The target is the NYN domain-containing protein from Bacteria candidate phyla.

Target sequence: MNPTQHKEQRVGIFVDVQNMYYSAKNLYQSKVDFSKIMNAAVSGRKLVRAFAYVIRADVGAEKEFFEALNKIGFEVREKELQIFYGGAKKGDWDVGLCMDAVRMMSKLDVMVLVSGDGDYTDLLEFARSQGVRTEVIAFGKTGSARLFDKADEVVDMSQSPQKFLIRSVRPVRNTSPEQKTHGNNGSNRENRGETHKETINGVVPEGPDNPAE

Starting binder sequence: MKKDENGTYYISFKDGGIELKFYFKDNIVKFDVYVNGELYHSQTSDADFTPEQFLNFAKAVARLIIRILKRH

Computed backbone of the complex, before any changes:
Amino acid sequence: MNPTQHKEQRVGIFVDVQNMYYSAKNLYQSKVDFSKIMNAAVSGRKLVRAFAYVIRADVGAEKEFFEALNKIGFEVREKELQIFYGGAKKGDWDVGLCMDAVRMMSKLDVMVLVSGDGDYTDLLEFARSQGVRTEVIAFGKTGSARLFDKADEVVDMSQSPQKFLIRSVRPVRNTSPEQKTHGNNGSNRENRGETHKETINGVVPEGPDNPAE
Amino acid sequence: MKKDENGTYYISFKDGGIELKFYFKDNIVKFDVYVNGELYHSQTSDADFTPEQFLNFAKAVARLIIRILKRH
């Protein structure tokens, strides 16, 4: 536990599912284990509420994924993907996430944002202005340096990806050992490279033109 | 910032087609977000604020929301 973390802190968790989905897919051809995200975000503290923001592309195909998120303890916020003139797709939760965070900020000691999207930098600045500690959980390889500079702590999942991903078929051997206060270079484990029937991460729609940014 | 006859503090912010209206009374903050004259979002929160803290909160929220909405 980071020395600025205390077990009595009231934690609010805000997960940008689209950002996590595309980062894990692009970097590791893998799906995120959101139970590991929950555990890392709570970090033995007092959970106030945890939200997962998703963009619905296919109601039937996403039901099991939403139920899995609920079982972990996330309150799922759903929004339809919108297609604009010129074929551009718009389905983002920045505004909704930020408004939820503003609504409950006075009840939090810590805001945990699970996203690497730099568009949330203003939200981190806002939270800090309200006396709330800001923590970010993201893949450092795709995350915004601007966002990370405004976080009081960053958990970089790229330092130990196997801890946060659903197992795949091909374990990665032997990277240089690294010791970080917020993560490990992971031990490699055998993984599957195929879509999982019980996990519907692959049905999450394509995000905005630049979902990582 | 103004105070009405019912003791409600209020303030508005406007930038182009985006307008936010904030209200504070009895430890409750409410704000409404309008986009091109139509109500886009409304929320209410408990807040143990002085009037000065309400003003600072309203400024911070307005800055955040205006910047987010102008990006989209």
């Amino acid at each position: 536990m980071n020395p600025t973390q205390h077990k009595e802190q009231r934690v609010g968790i805000f997960v940008d599912v689209q950002n996590m989905y595309y980062s894990a897919k692009n970097l590791y051809q893998s799906k995120v284990d959101f139970s590991k995200i929950m555990n890392a975000a709570v970090s033995g503290r007092k959970l106030v509420r945890a939200f997962a923001y998703v963009i619905r592309a296919d109601v039937g195909a996403e039901k099991e994924f939403f139920e899995a998120l609920n079982k972990i303890g996330f309150e799922v916020r759903e929004k339809e993907l919108q297609i604009f003139y010129g074929g551009a797709k718009k389905g983002d939760w920045d505004v909704g996430l930020c408004m939820d965070a503003v609504r409950m900020m006075s009840k939090l000691d810590v805001m945990v944002l699970v996203s690497g999207d730099g568009d949330y930098t203003d939200l981190l600045e806002f939270a800090r202005s309200q006396g709330v500690r800001t923590e970010v959980i993201a893949f450092g390889k795709t995350g915004s340096a601007r966002l990370f500079d405004k976080a009081d702590e960053v958990v970089d999942m790229s330092q130990s990806p196997q801890k946060f991903l659903i197992r795949s078929v091909r374990p990665v051997r032997n990277t240089s050992p690294e010791q970080k206060t917020h993560g490990n270079n992971g031990s490699n484990r055998e993984n599957r490279g195929e879509t999982h029937k019980e996990t519907i991460n692959g049905v999450v729609p394509e995000g905005p033109d630049n979902p990582a940014e | 910032m103004k105070k009405d006859e019912n003791g409600t503090y209020y303030i508005s912010f406007k930038d182009g087609g985006i307008e936010l209206k904030f209200y504070f009374k009895d430890n409750i903050v409410k704000f409404d977000v309008y986009v091109n004259g139509e109500l886009y979002h409304s929320q209410t929160s408990d807040a143990d604020f002085t009037p000065e803290q309400f003003l600072n909160f309203a400024k911070a929220v307005a800055r955040l929301i205006i910047r987010i909405l102008k990006r989209h």

All structures and binding changes described here were predicted by computation, not observed in experiments.

## Variant 1: F31V

The binder mutation F31V was predicted to improve binding greatly. On the binder's fourth strand, phenylalanine had rested against target V102, whereas the smaller valine met target M99, and the binder settled into a different position. Binder H41 gained a hydrogen bond to target K79 and packed against target W93 and V95. In exchange, binder Q43 lost its packing with target R103, and binder F57 and V61 left target F126.

The bulky ring may have kept the binder from this better fit, in which case much of the benefit arose away from the mutation itself. The F31V variant became the working design.

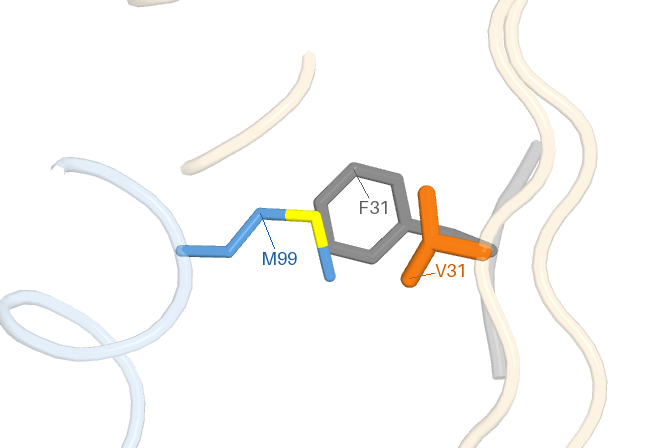
F31V beside target M99, with the old binder overlaid on the new pose, the old side chain in gray, the new one in orange and target residues in blue. Here and below, any dashes link polar atoms that lie close in one sampled model; the discussion ignores those that don't recur across predictions.

## Variant 2: L69E

L69E, in the binder's helix, was expected to neither help nor hurt. Leucine had only grazed target D94 and V95. Glutamate brought a negative charge close to that of D94, while binder I68 picked up contact with target D119. Like charges repel, but a side chain so lightly engaged may have had enough water around it to soften the cost. The working design kept L69.

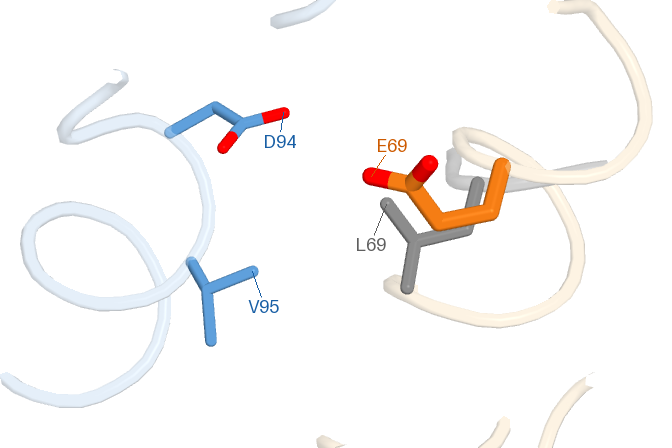
L69E with target D94 and V95.

## Variant 3: L64I

With L64I, the design was expected to be a stronger binder. Leucine at this helix position had packed against target C98, D122 and L123. Isoleucine kept those partners and also reached target F126. Farther along the binder's helix, I68 gained packing and R71 a salt bridge, both with target D119.

Leucine and isoleucine are equal in size, but isoleucine branches closer to the backbone. The gain therefore probably came from a shape better matched to this largely nonpolar patch. L64I joined F31V in the working design.

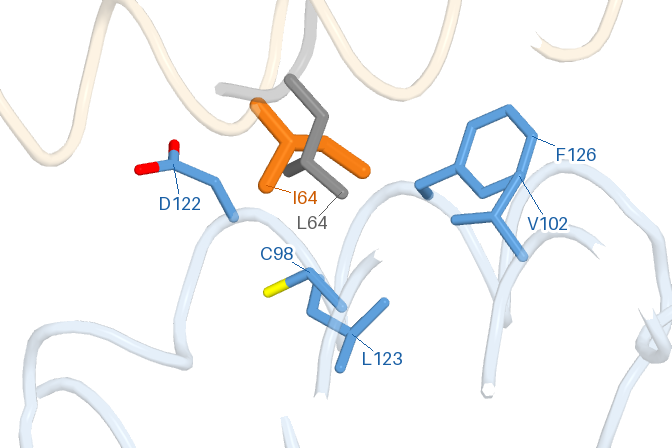
L64I among target C98, V102, D122, L123 and F126.

## Variant 4: V31R

V31R was predicted to impair binding severely. Arginine still packed against target M99, as valine had, but it placed a positive charge near target R103. Binder H41 and V61 gained contact with M99, while binder F49, F57 and I64 lost packing with target R103, M99 and D122, respectively.

Charge repulsion was a likely cause, and bulk may have added to it, since both phenylalanine and arginine fared much worse than valine at this strand position. V31 was retained.

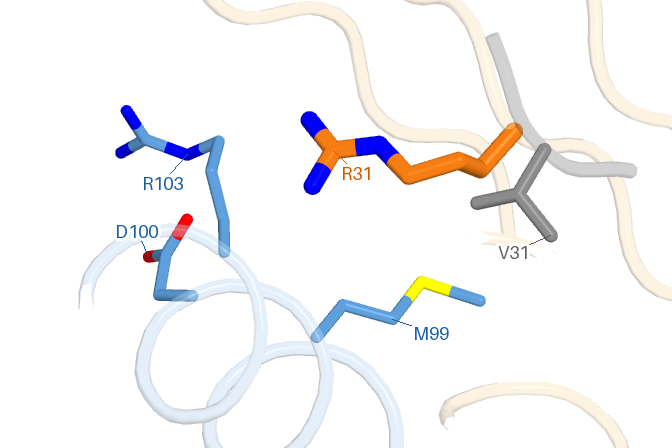
V31R with target M99, D100 and R103.

## Variant 5: F49R

The loop mutation F49R was expected to hurt. Binder F49 had lain against target R103, but arginine found no lasting contact with the target. The backbone hydrogen bond from binder D46 to R103 also disappeared, as did the packing of binder I64 against target D122.

An aromatic ring can lie favorably along an arginine side chain, whereas another arginine brings a like charge, which plausibly explains why the loop let go. The working design was left unchanged.

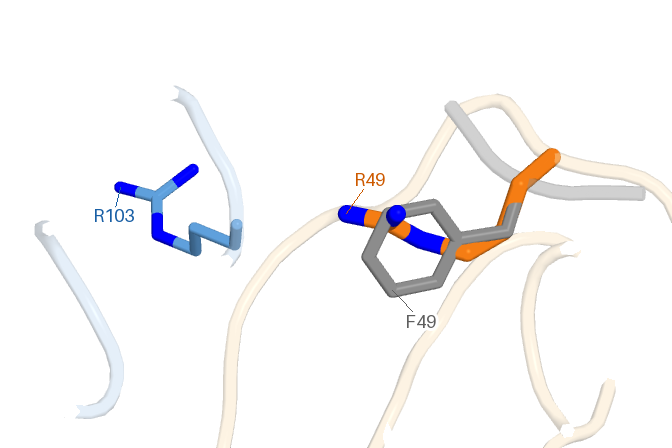
F49R and target R103.

## Variant 6: S45E

Predicted binding stayed about the same with S45E, on the binder's fifth strand. Serine had simply touched target R103. Glutamate formed salt bridges with target R77 and R103 and packed against target M99 and R103, but it also came close to the negative charge of target D100.

That repulsion, together with the cost of stripping water from a carboxylate, may have cancelled the attraction. On a surface of mixed charge, new salt bridges need not bring a net gain. The mutation was not carried forward.

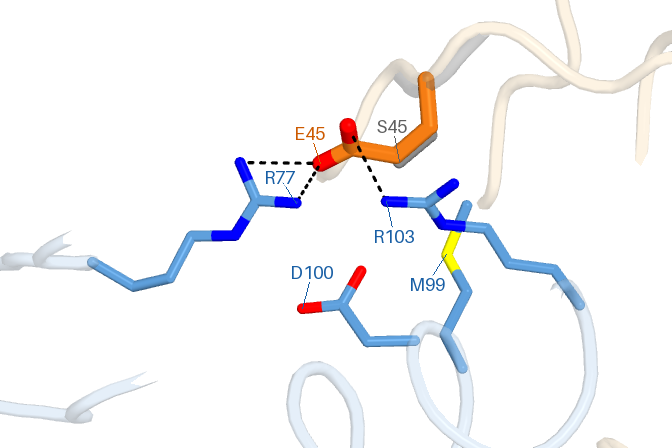
S45E among target R77, M99, D100 and R103.

## Variant 7: D46E

D46E, at the next position on the same strand, was predicted to leave binding essentially unchanged. Aspartate and glutamate each made a backbone hydrogen bond to target R103. Because the mutation preserved both the main chain and the charge, the extra length probably had little to act on. The working design kept D46.

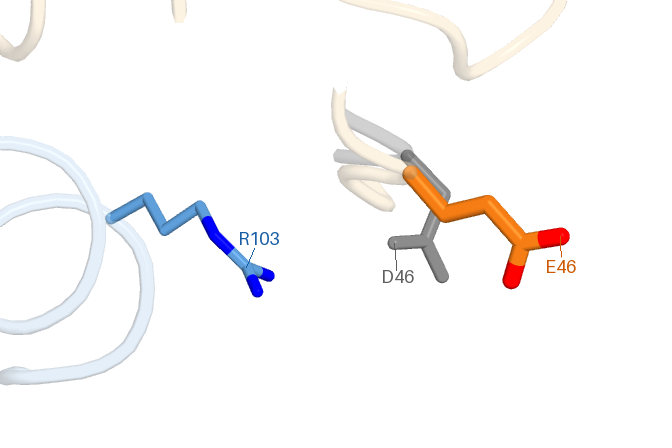
D46E beside target R103.

## Variant 8: E38L

The E38L variant was expected to be neither a stronger nor a weaker binder. Glutamate, also on the binder's fifth strand, had brushed target F84, and leucine made similarly faint contact with target Y85. A nonpolar side chain generally pays off when it is buried, and this one seemed too peripheral to profit from the nearby rings. E38 stayed in place.

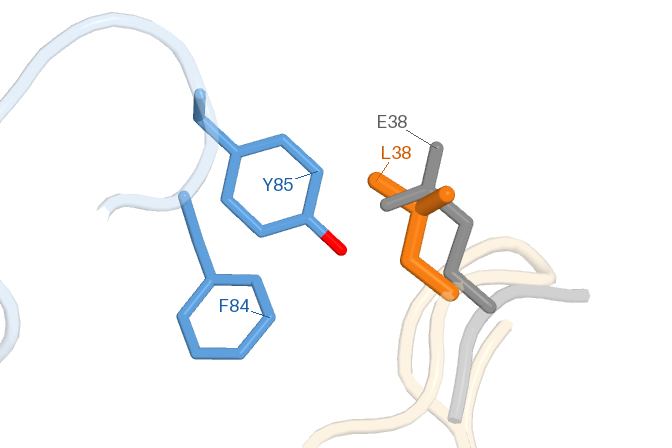
E38L with target F84 and Y85.

## Variant 9: I64N

I64N was expected to make a much weaker binder. Isoleucine had packed against target C98, D122, L123 and F126, and asparagine replaced all of this with a hydrogen bond to the backbone of L123. Elsewhere, binder D46 and F49 lost their hold on target R103.

The hydrogen bond was apparently poor compensation for the lost packing, as is common when a polar group must give up its bonds to water to enter a nonpolar site. The working design retained I64.

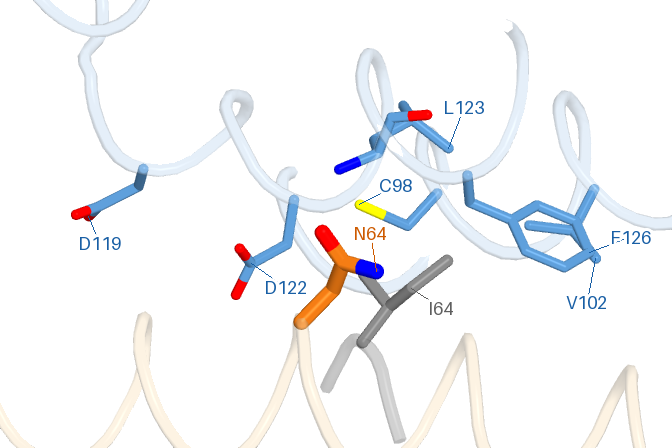
I64N among target C98, V102, D119, D122, L123 and F126.

## Variant 10: I64Q

I64Q was predicted to impair binding sharply. Glutamine touched target D122 and hydrogen-bonded to the backbone of target L123, but lacked isoleucine's packing with target C98, L123 and F126. The binder also moved. Its Y40 traded target V95 for F84, and its H41 lost target K79 and W93. Binder S45 gained a hydrogen bond to target R103, and binder I65 met W93.

As the longer amide also fared badly, polarity seemed to be a problem here in its own right. The mutation was set aside.

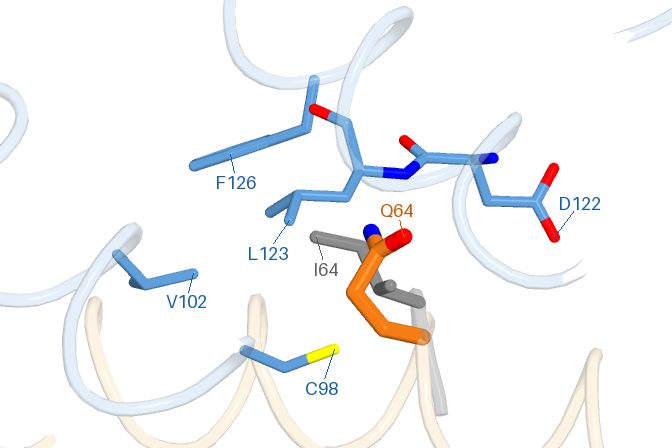
I64Q with target C98, V102, D122, L123 and F126.

## Variant 11: I64V

I64V was expected to hurt a great deal. Valine preserved the packing with target C98, D122 and L123 but fell short of target F126. Binder Y40 gained contact with target F84.

Valine shares isoleucine's branching and is just one carbon smaller, so nonpolar character alone seemed insufficient. Leucine had also missed F126, yet trailed isoleucine by less, which suggests that filling the site mattered as well as reaching that ring. Isoleucine remained in the working design.

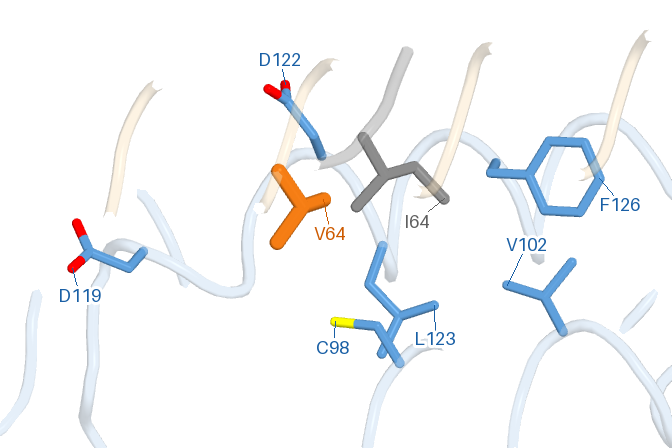
I64V among target C98, V102, D119, D122, L123 and F126.

## Variant 12: F57Y

F57Y, in the binder's helix, was predicted to improve binding. Phenylalanine had packed against target M99, V102 and R103. Tyrosine stayed against V102 and R103 and made a hydrogen bond to the backbone of M99. Binder Y40 and H41 gained packing with target K90 and M99, respectively, and binder Q43 hydrogen-bonded to the backbone of target G96, although binder I65 lost target C98.

The hydroxyl probably helped because it found a partner while the ring kept most of its packing, a combination the amides at binder position 64 had not achieved. F57Y was added to the working design.

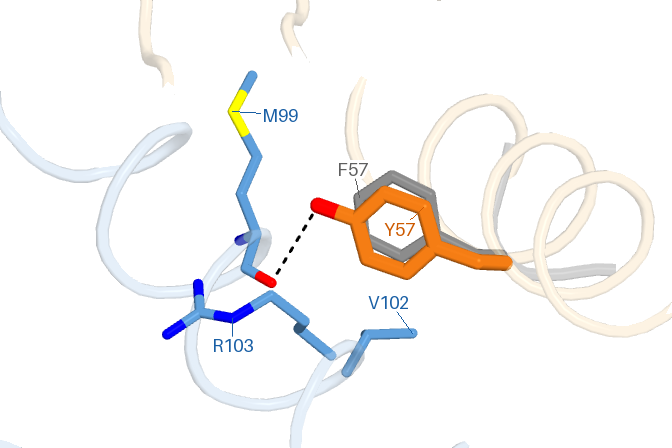
F57Y with target M99, V102 and R103.

## Variant 13: F49Y

F49Y was predicted to have little effect on binding. Where phenylalanine in the binder's loop had packed against target R103, tyrosine only skimmed it. Binder D46 lost its backbone hydrogen bond to R103, and binder Y40 its packing with target K90.

Unlike that of binder Y57, this hydroxyl found no partner on the target. The contacts did not explain why the losses cost so little. The working design kept F49.

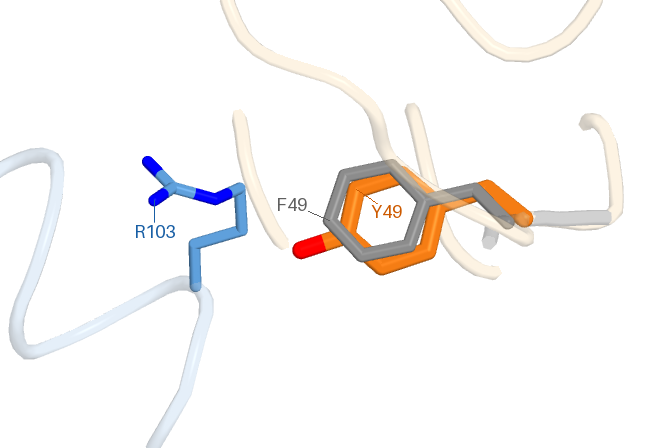
F49Y and target R103.

## Variant 14: H72R

With H72R at the binder's C-terminus, expected binding was about the same. Histidine had hydrogen-bonded to target D94 and D119, and arginine formed salt bridges with these and with target D92. Binder Y40 switched its hydrogen bond from D94 to D92.

Arginine complemented this acidic patch, but it may have merely replaced polar contacts that were already adequate, while paying to immobilize a long, flexible side chain. H72 was retained.

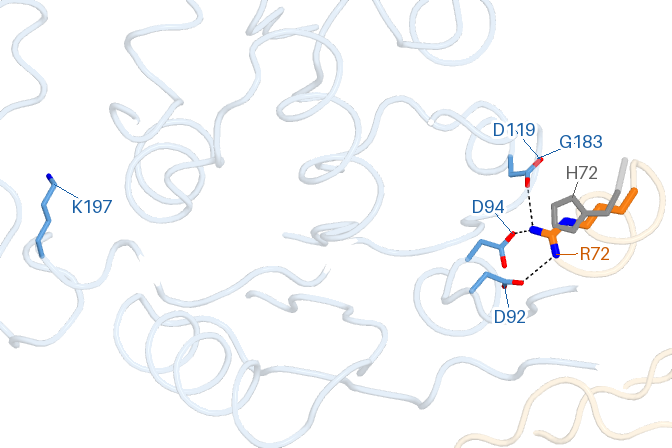
H72R with target residues including D92, D94 and D119.

## Variant 15: I64R

The I64R variant was expected to be a far weaker binder. Isoleucine had nestled against target C98, L123 and F126. With arginine, the binder could not be placed reliably on the target, so no new contacts could be assigned. A long, charged side chain was presumably ill suited to this nonpolar site, in keeping with the results for asparagine and glutamine. The mutation was not adopted.

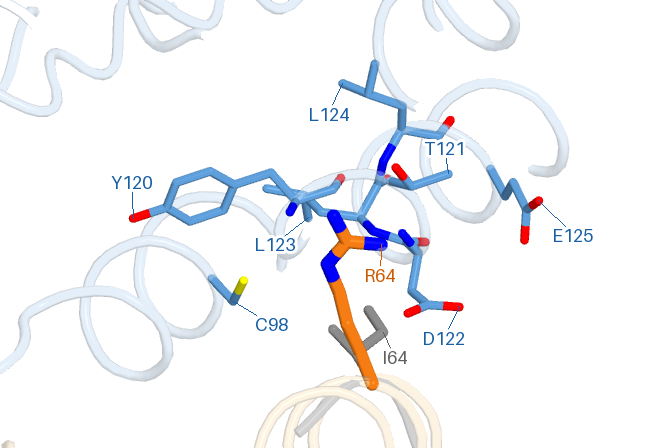
I64R overlaid on the working design's pose, with target C98 and Y120 through E125.

## The final design

The best design overall carried F31V, L64I and F57Y. It was expected to be a much stronger binder than the starting design, and its interface was predicted with confidence.

Final binder sequence: MKKDENGTYYISFKDGGIELKFYFKDNIVKVDVYVNGELYHSQTSDADFTPEQFLNYAKAVARIIIRILKRH

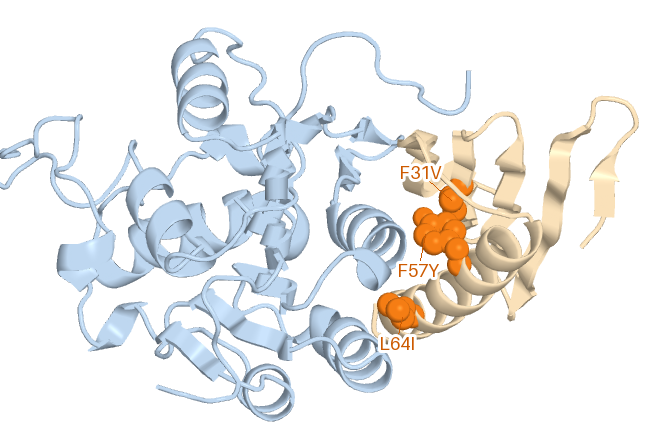
The whole final complex, with the target in pale blue, the binder in pale orange and the side chains changed by F31V, L64I and F57Y as orange spheres.

## What the predictions favored

The predictions favored a closely fitted nonpolar core against target V95, C98, M99, V102, L123 and F126. Binder position 64 called for isoleucine: leucine was predicted to be weaker, and the smaller, polar or charged replacements much weaker. Binder position 31 did best with a compact valine against target M99, and position 57 with a tyrosine that could both pack and reach the target's backbone. Binder A60, V61, I65 and L69 completed this surface, though only L69 was varied, and it tolerated glutamate.

Around the core, the modelled interface drew on binder Y40, H41 and Q43 for packing and hydrogen bonds, and on binder R67 and R71 for salt bridges to the acidic patch at target D119 and D122. None of these was tested by mutation. An aromatic ring was preferred to arginine at binder position 49, while histidine and arginine served about equally at 72. The mutations at binder positions 38, 45 and 46 made little predicted difference, even when they added salt bridges.

The predictions argued against bulk at binder position 31, against positive charge near target R103, and against giving up any of the nonpolar packing at binder position 64, even in return for a hydrogen bond.